Researcher: The target is a bacterial CHRD domain-containing protein, possibly just one domain of it: MGCATVDKMTSSVTSTVRGDEKLTGAQEVPPVTTTATGSANIKVAADGAVSGGVTTAGVVSTMAHIHIGPAGQNGPVIVPLTKTGDNSYVVPAGAKLTPAQLAAYNMGSLYVNVHSNANKGGEIRAQLKP

The starting design is an 89-residue minibinder: DEDEDEDEDEDEDKRELRKMLKKLKNEKDKKKMNEIFAQIAFFFFKNGFKSGKNADKYQKLWKLINKIKKAKNPKPLLKEFIKVAKELL

Computed backbone of the complex, before any changes:
């Protein structure tokens, strides 16, 4: 009965292209000078369901969130991410955008960032690409 | 020429949105176009999201954005986008 274990699950989970956004300090507002980096693979379905996660390097992170806001502006948290390791965060099960937040995603006005004790407002950031 | 009412101060939200939509209509660079879309979405967050009762209009807006991104001539779709966007104000 596990006939789909290799075909669809492997290609959908390990796919190399979906939302592979690079988090950097230069994208923070104001910009943060840091050597830390990250990679986001966050997927937003047509009904607003959110999945995926963020990996990091070179940061001692405290939290990660999806926020609403265009590049160059800050905005409030809309999805807190769950820390799964020193360098990893995942979107919690059941996360779903409201219709307004889904519209913002499709317009390019959501970002993900990673916070640290040194940078409580965020150390590295990337806009999510629809 | 056309009568563009930039002097109607009572409706500053509509004026601001119209300026963003005019920039979008005249923009040819896809990266800059996407930046303008993001500004419009945040504008609605700041000014139009005080209640969550406009779900159907938000769905129409982002469906139109998907069509605009695919269209070689987005101008008719931008007209419909403007119409729906004004209903959110």

Where do they meet?

Modeller: The binder's second helix lies against the target's I68, G69, P70, Q73, P76, A104 and M107 to S109. Its third covers a target helix from P99 to N106 and also reaches M107, as does its fourth. All structures and binding changes here are computed, and none is confirmed by measurement.

Researcher: Each trial changes binder residues in the best design so far. Could Y58→W boost binding?

Modeller: No, it likely reduces binding. Y58, in the third helix, rests on the target's A100 and A103. With tryptophan, no reliable bound arrangement emerges, so the larger ring may fit poorly in these surroundings.

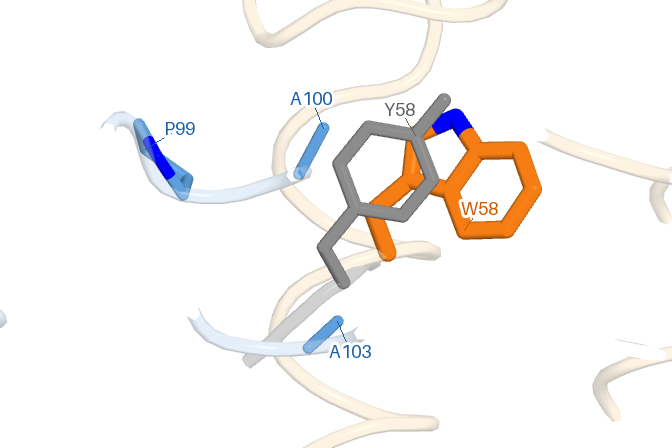
Y58→W overlaid on the earlier pose near target P99, A100 and A103, with the old side chain gray, the new orange and the target blue. Throughout, dashed lines are the polar contacts of just the one model drawn; the text follows the consensus of the predictions, so the two can differ.

Researcher: Would F42→K compromise the hold?

Modeller: Yes, it likely would. F42, in the second helix, covers the target's G69, P70 and Q73, and the lysine variant has no dependable placement. A charged, flexible chain is probably a poor substitute for a flat ring against this loop.

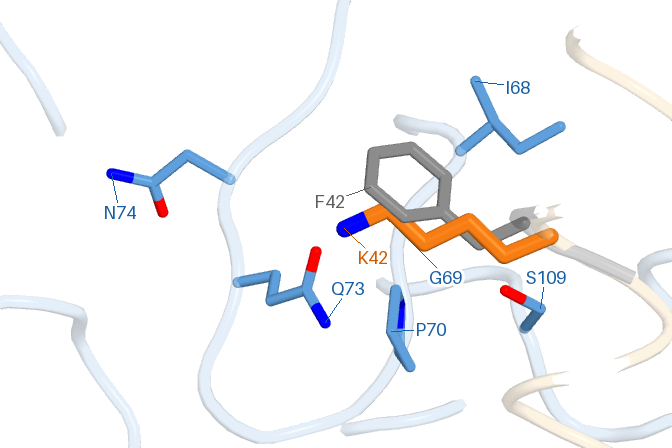
F42→K overlaid on the earlier pose near target G69, P70 and Q73.

Researcher: Does I40→F + F45→V bind more tightly or more loosely?

Modeller: More loosely, by prediction, and its position is uncertain. Both sit in the second helix, where I40 touches the target's M107 and F45 its I68 and P76. Phenylalanine could crowd the methionine, or valine could leave a gap; the pair doesn't tell us which.

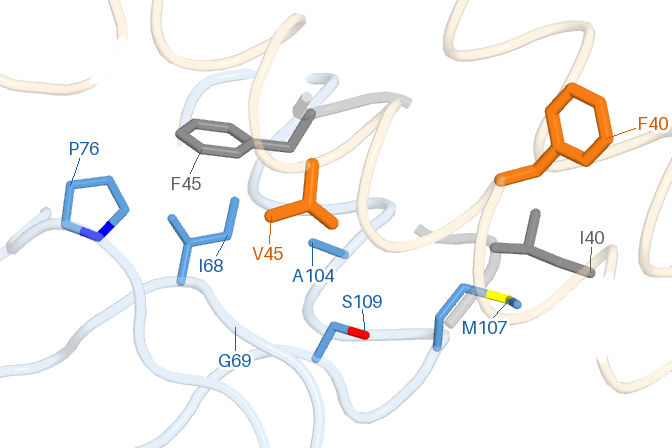
I40→F + F45→V with target I68, P76 and M107.

Researcher: Does Q59→T retain, exceed or fall short of the binding of the best design so far?

Modeller: It is predicted to exceed it, and T59 stays. Neither side chain at this third-helix position makes lasting contact with the target, so contacts don't explain the gain.

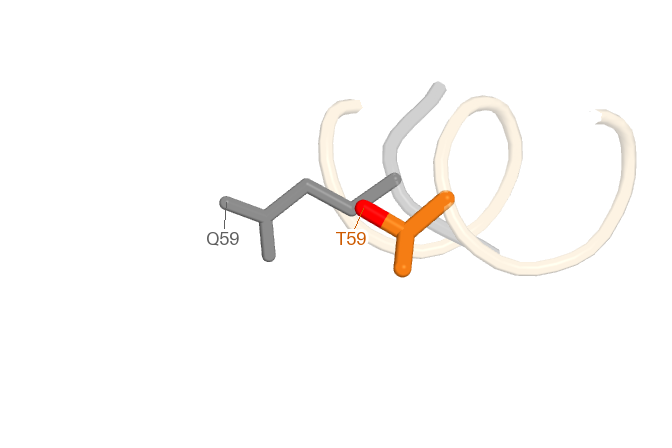
Q59→T, with no target residue close enough to draw.

Researcher: What does A41→E do to the interaction?

Modeller: It loosens the modelled interaction greatly, leaving no credible docking. A41, in the second helix, nestles against the target's A104 and M107. Glutamate presumably forces both bulk and charge into a tight, nonpolar spot.

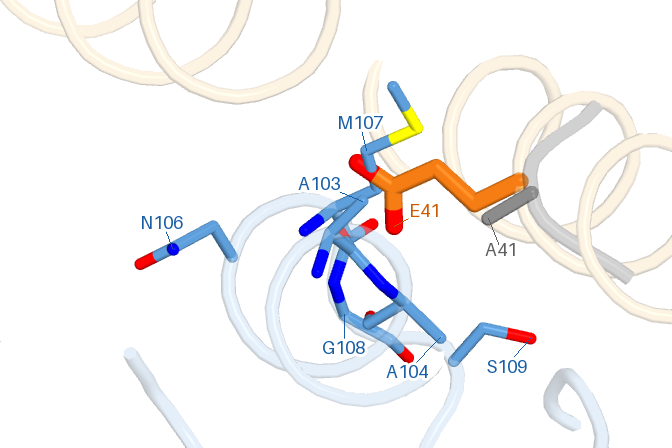
A41→E overlaid on the earlier pose near target A104 and M107.

Researcher: Could A55→D + I65→K strengthen binding?

Modeller: Yes, it likely does, and both third-helix changes carry forward. D55 touches the target's P99 as alanine did. K65 keeps isoleucine's contact with target M107 and adds a hydrogen bond to the backbone of N106. Binder W62 gains M107, while L61 loses it and Y58 loses A103. Lysine's greasy stem and polar tip plausibly suit this spot, though neither change is tested alone.

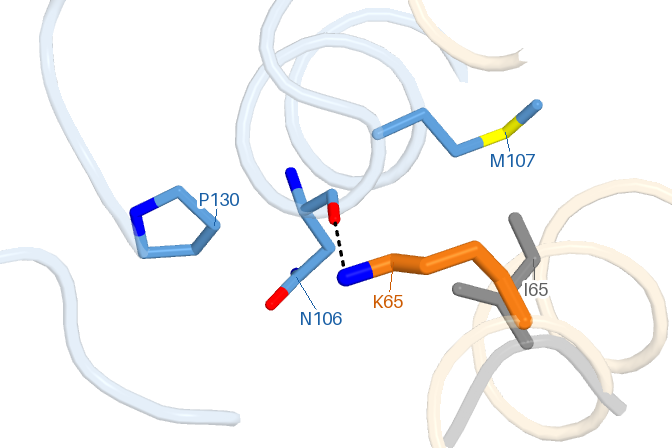
I65→K near target N106, M107 and P130, with the old binder overlaid on the new pose.

Researcher: Would A38→I + N66→Q weaken the hold?

Modeller: Yes, likely by a lot, and no convincing complex forms. A38, in the second helix, fits against the target's P70, G108 and S109, and its backbone hydrogen-bonds to M107 and S109. N66, in the third, only grazes target N106. I suspect crowding at 38, but the two effects aren't separated.

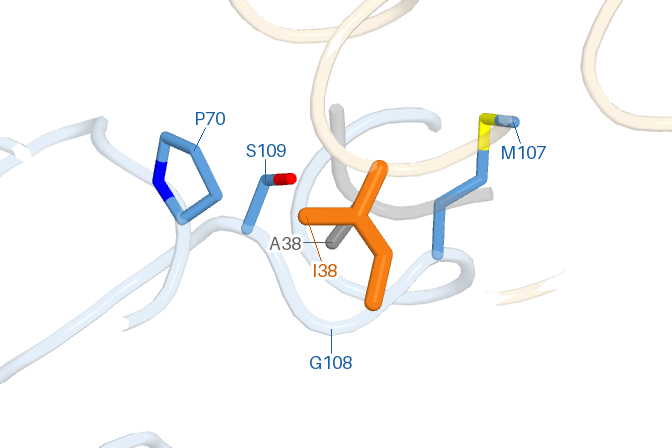
A38→I with target P70, M107, G108 and S109.

Researcher: Is S51→M tighter or looser?

Modeller: Looser, in the prediction. Position 51 lies in a binder loop, and neither serine nor methionine engages the target consistently, so the contacts offer no reason.

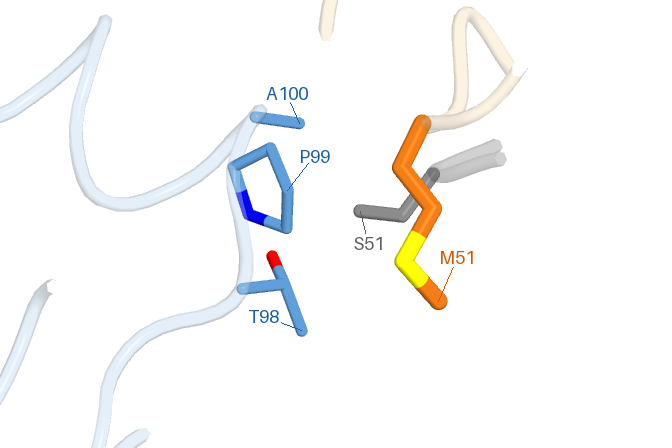
S51→M with target T98, P99 and A100.

Researcher: How does A38→Y + W62→Y compare with the best design so far?

Modeller: Its computed binding falls far short, with no trustworthy pose. Tyrosine puts a large ring in alanine's snug place beside target P70. It also replaces the third helix's W62, which lies over target A103, N106 and M107, so either change could contribute.

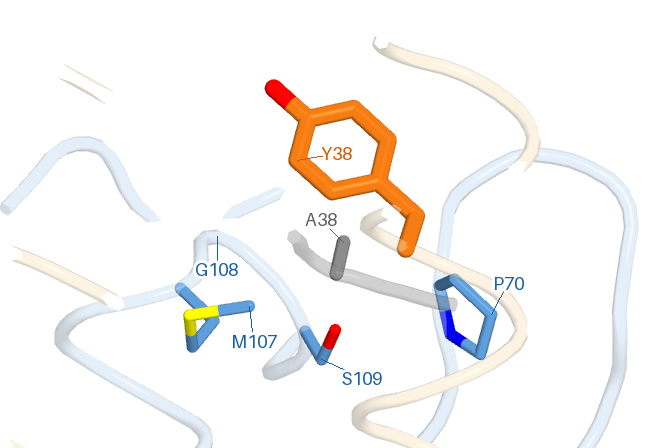
A38→Y with target P70, M107, G108 and S109.

Researcher: What does Y58→W + N66→K do?

Modeller: It tightens the predicted interaction, and both are kept. W58 reaches target A100 and A103, where tyrosine had been down to A100. K66 just brushes N106, as asparagine did, and binder W62 loses M107. Tryptophan alone hurt the starting design, so its effect may depend on the intervening changes, or K66 may supply the gain.

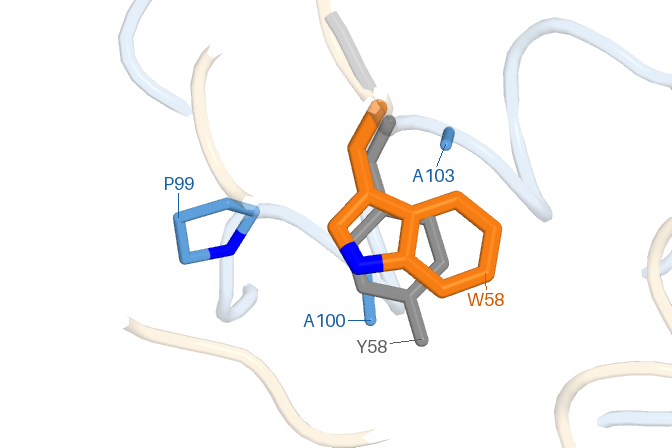
Y58→W with target P99, A100 and A103.

Researcher: Could D3→E improve binding?

Modeller: No, binding likely stays level, and D3 remains. This swaps one acid for another in the loop at the binder's N-terminus, and neither has a stable target contact.

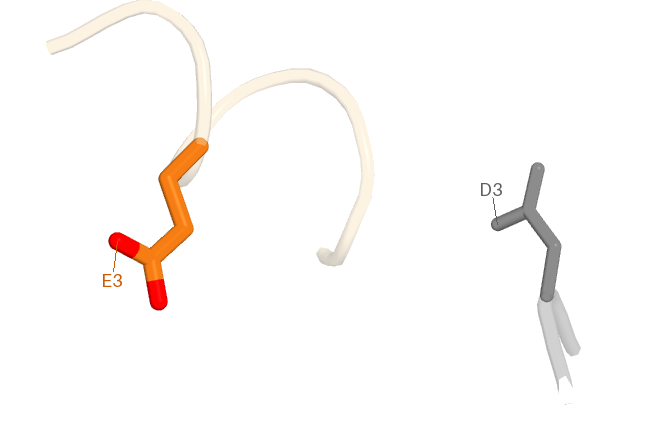
D3→E with the old binder overlaid on the new pose and no target residue close enough to draw.

Researcher: Would K69→R compromise the hold?

Modeller: Unlikely; the hold probably stays the same, and K69 remains. The third helix keeps its positive charge, and neither side chain settles on the target.

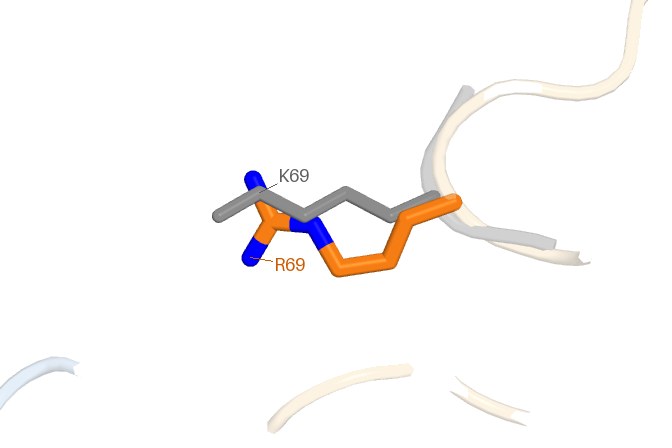
K69→R, with no target residue near enough to show.

Researcher: Does W62→G bind more tightly or more loosely?

Modeller: More tightly, by prediction, so G62 is adopted. Tryptophan lay against the target's L102, A103 and N106, while glycine only skims the last two. However, binder K66 now rests on N106, and K69 hydrogen-bonds to the backbone of target P130. Removing the ring may let the third helix seat better, despite glycine's usual cost to helix stability.

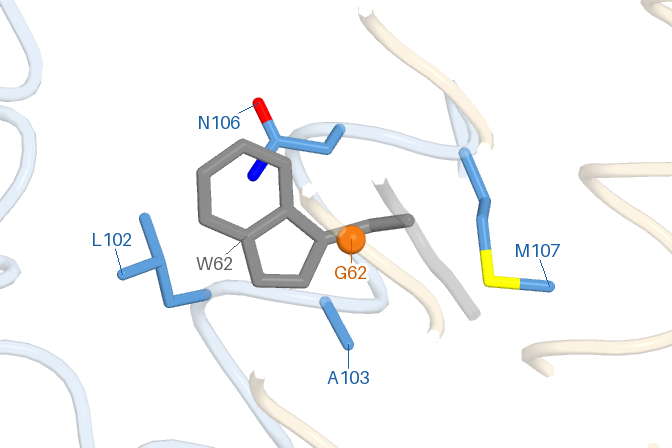
W62→G with target L102, A103, N106 and M107.

Researcher: Does F44→L match, exceed or fall short of the best design so far?

Modeller: It is expected to exceed it in binding, and L44 carries forward. Neither residue at this second-helix position touches the target steadily. Binder L61 regains target M107, while the hydrogen bonds from binder Q39 to Q73 and from K69 to P130 disappear. The smaller side chain may act indirectly, by adjusting how the binder's helices pack.

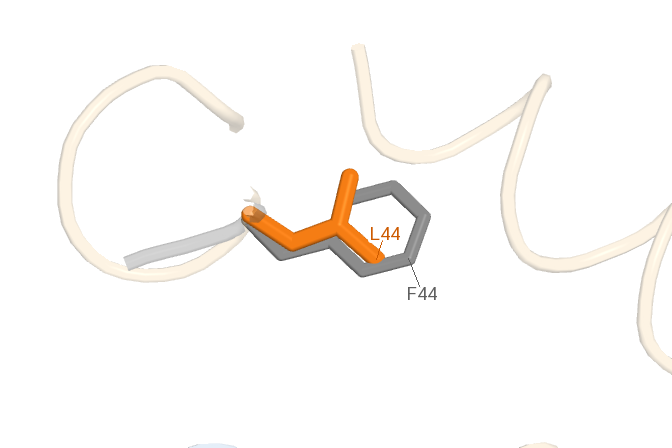
F44→L, with no target residue close enough to draw.

Researcher: What does A38→L + I40→F do to the interaction?

Modeller: It loosens it sharply in the model, and the binder has no clear placement. Both changes add bulk where the second helix meets the target's M107 to S109. Crowding is plausible, but can't be assigned to either alone.

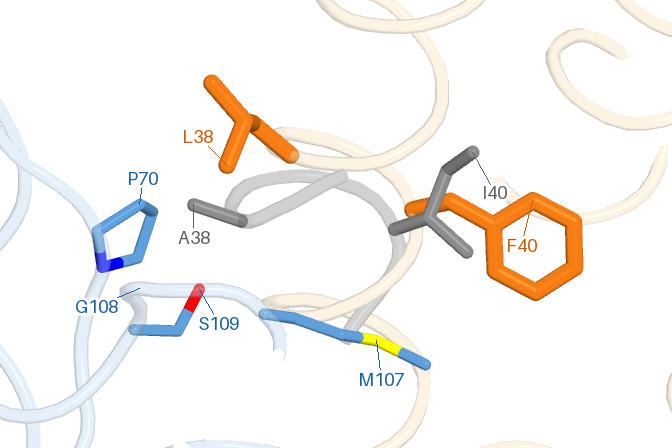
A38→L + I40→F with target P70, M107, G108 and S109.

Researcher: Could A38→V boost binding?

Modeller: No, it likely reduces binding greatly. Valine keeps alanine's contacts and both backbone hydrogen bonds, yet binder I40 loses target M107 and F45 loses A100. Even a small branch seems to disturb the helix's seating. This isolates position 38 and fits the losses in every variant with a larger residue there.

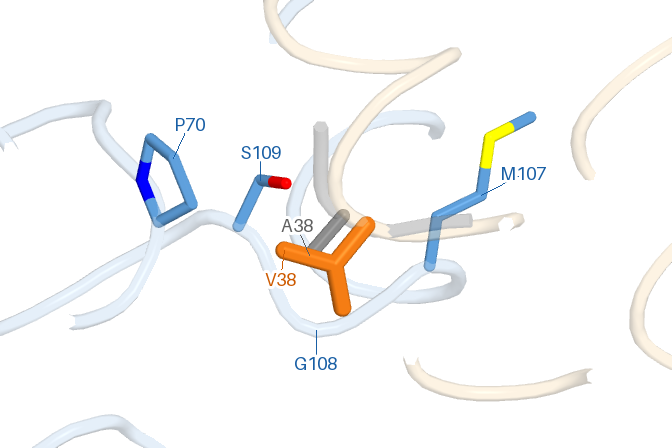
A38→V with target P70, M107, G108 and S109.

Researcher: Would F37→L + F81→N compromise the hold?

Modeller: Yes, likely severely, with no reliable complex predicted. These rings, from the second and fourth helices, both press on the target's M107, and aromatic faces suit methionine well. Shrinking one and making the other polar probably dismantles that pocket, though their shares are unknown.

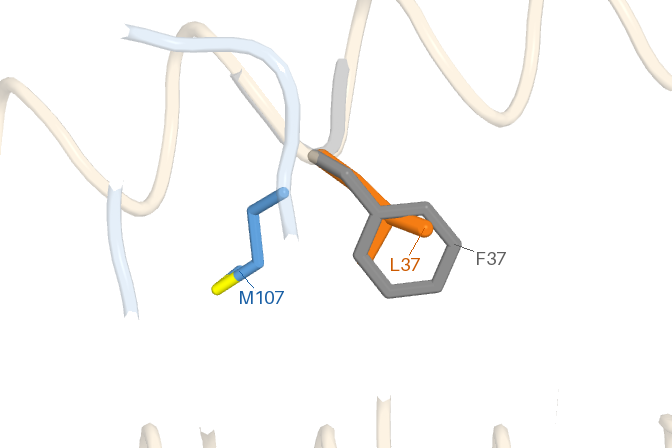
F37→L with target M107.

Researcher: Is D7→M tighter or looser?

Modeller: Neither; it is predicted to bind about as well, and D7 stays. This first-helix position has no persistent target contact with either side chain.

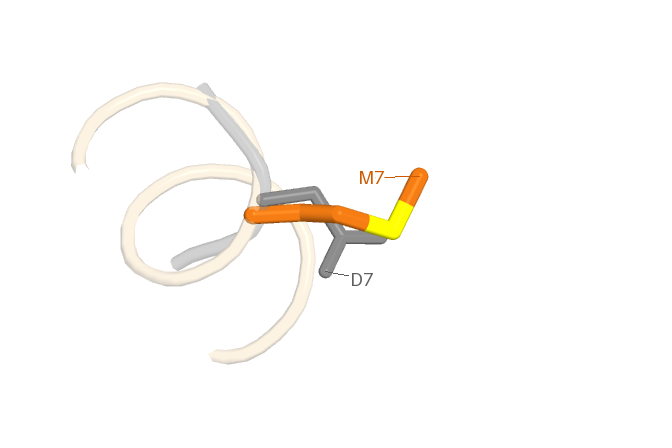
D7→M, with no target residue near enough to show.

Researcher: Does F45→Y retain, exceed or fall short of the binding of the best design so far?

Modeller: It retains the predicted binding, so F45 stays. Tyrosine preserves the ring's contacts with target I68 and A100, and adds packing and a hydrogen bond with Q101. That bond may only repay the cost of taking the polar groups out of water.

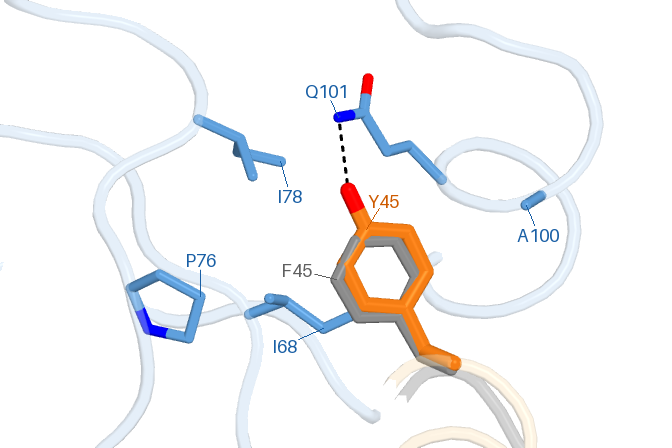
F45→Y with target I68, A100 and Q101.

Researcher: Which design is best overall?

Modeller: The one from the F44→L trial, carrying F44→L + A55→D + Y58→W + Q59→T + W62→G + I65→K + N66→K. It is predicted to bind far better than the start, with a confidently modelled interface.

Its sequence is: DEDEDEDEDEDEDKRELRKMLKKLKNEKDKKKMNEIFAQIAFFLFKNGFKSGKNDDKWTKLGKLKKKIKKAKNPKPLLKEFIKVAKELL

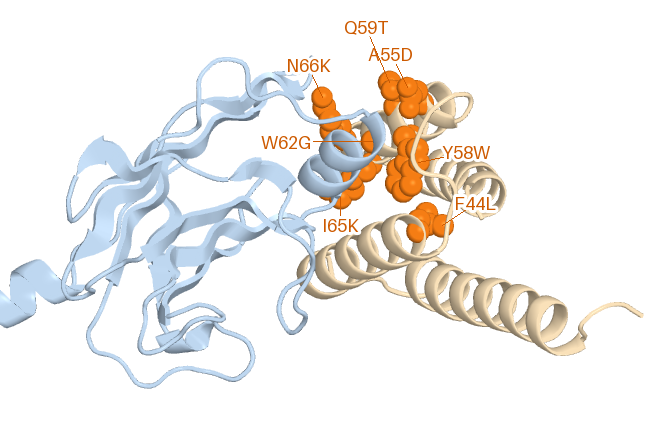
The final complex, with the target pale blue, the binder pale orange and side chains that differ from the start as orange spheres.

Researcher: What does this target want from a binder?

Modeller: The predictions favor a largely nonpolar pocket around the target's M107, built from binder F37, I40, A41, L61, F81 and the stem of K65. They favor alanine at 38, where the backbone hydrogen-bonds to target M107 and S109, and at 41, beside A104. Aromatic rings suit 42, over the loop around target P70, and 45, against I68 and A100, where tyrosine does as well as phenylalanine.

Along the target's helix, they favor glycine over tryptophan at binder 62. D55 on P99, W58 over A100 and A103, and K65 and K66 at N106 belong to the best design, but were gained only in pairs. L44 and T59 help without steady target contact.

They argue against anything larger than alanine at 38, glutamate at 41, lysine at 42, methionine at 51, and giving up the rings at 37 and 81 together. Both variants containing F40 also lose predicted binding, though it is never tested alone.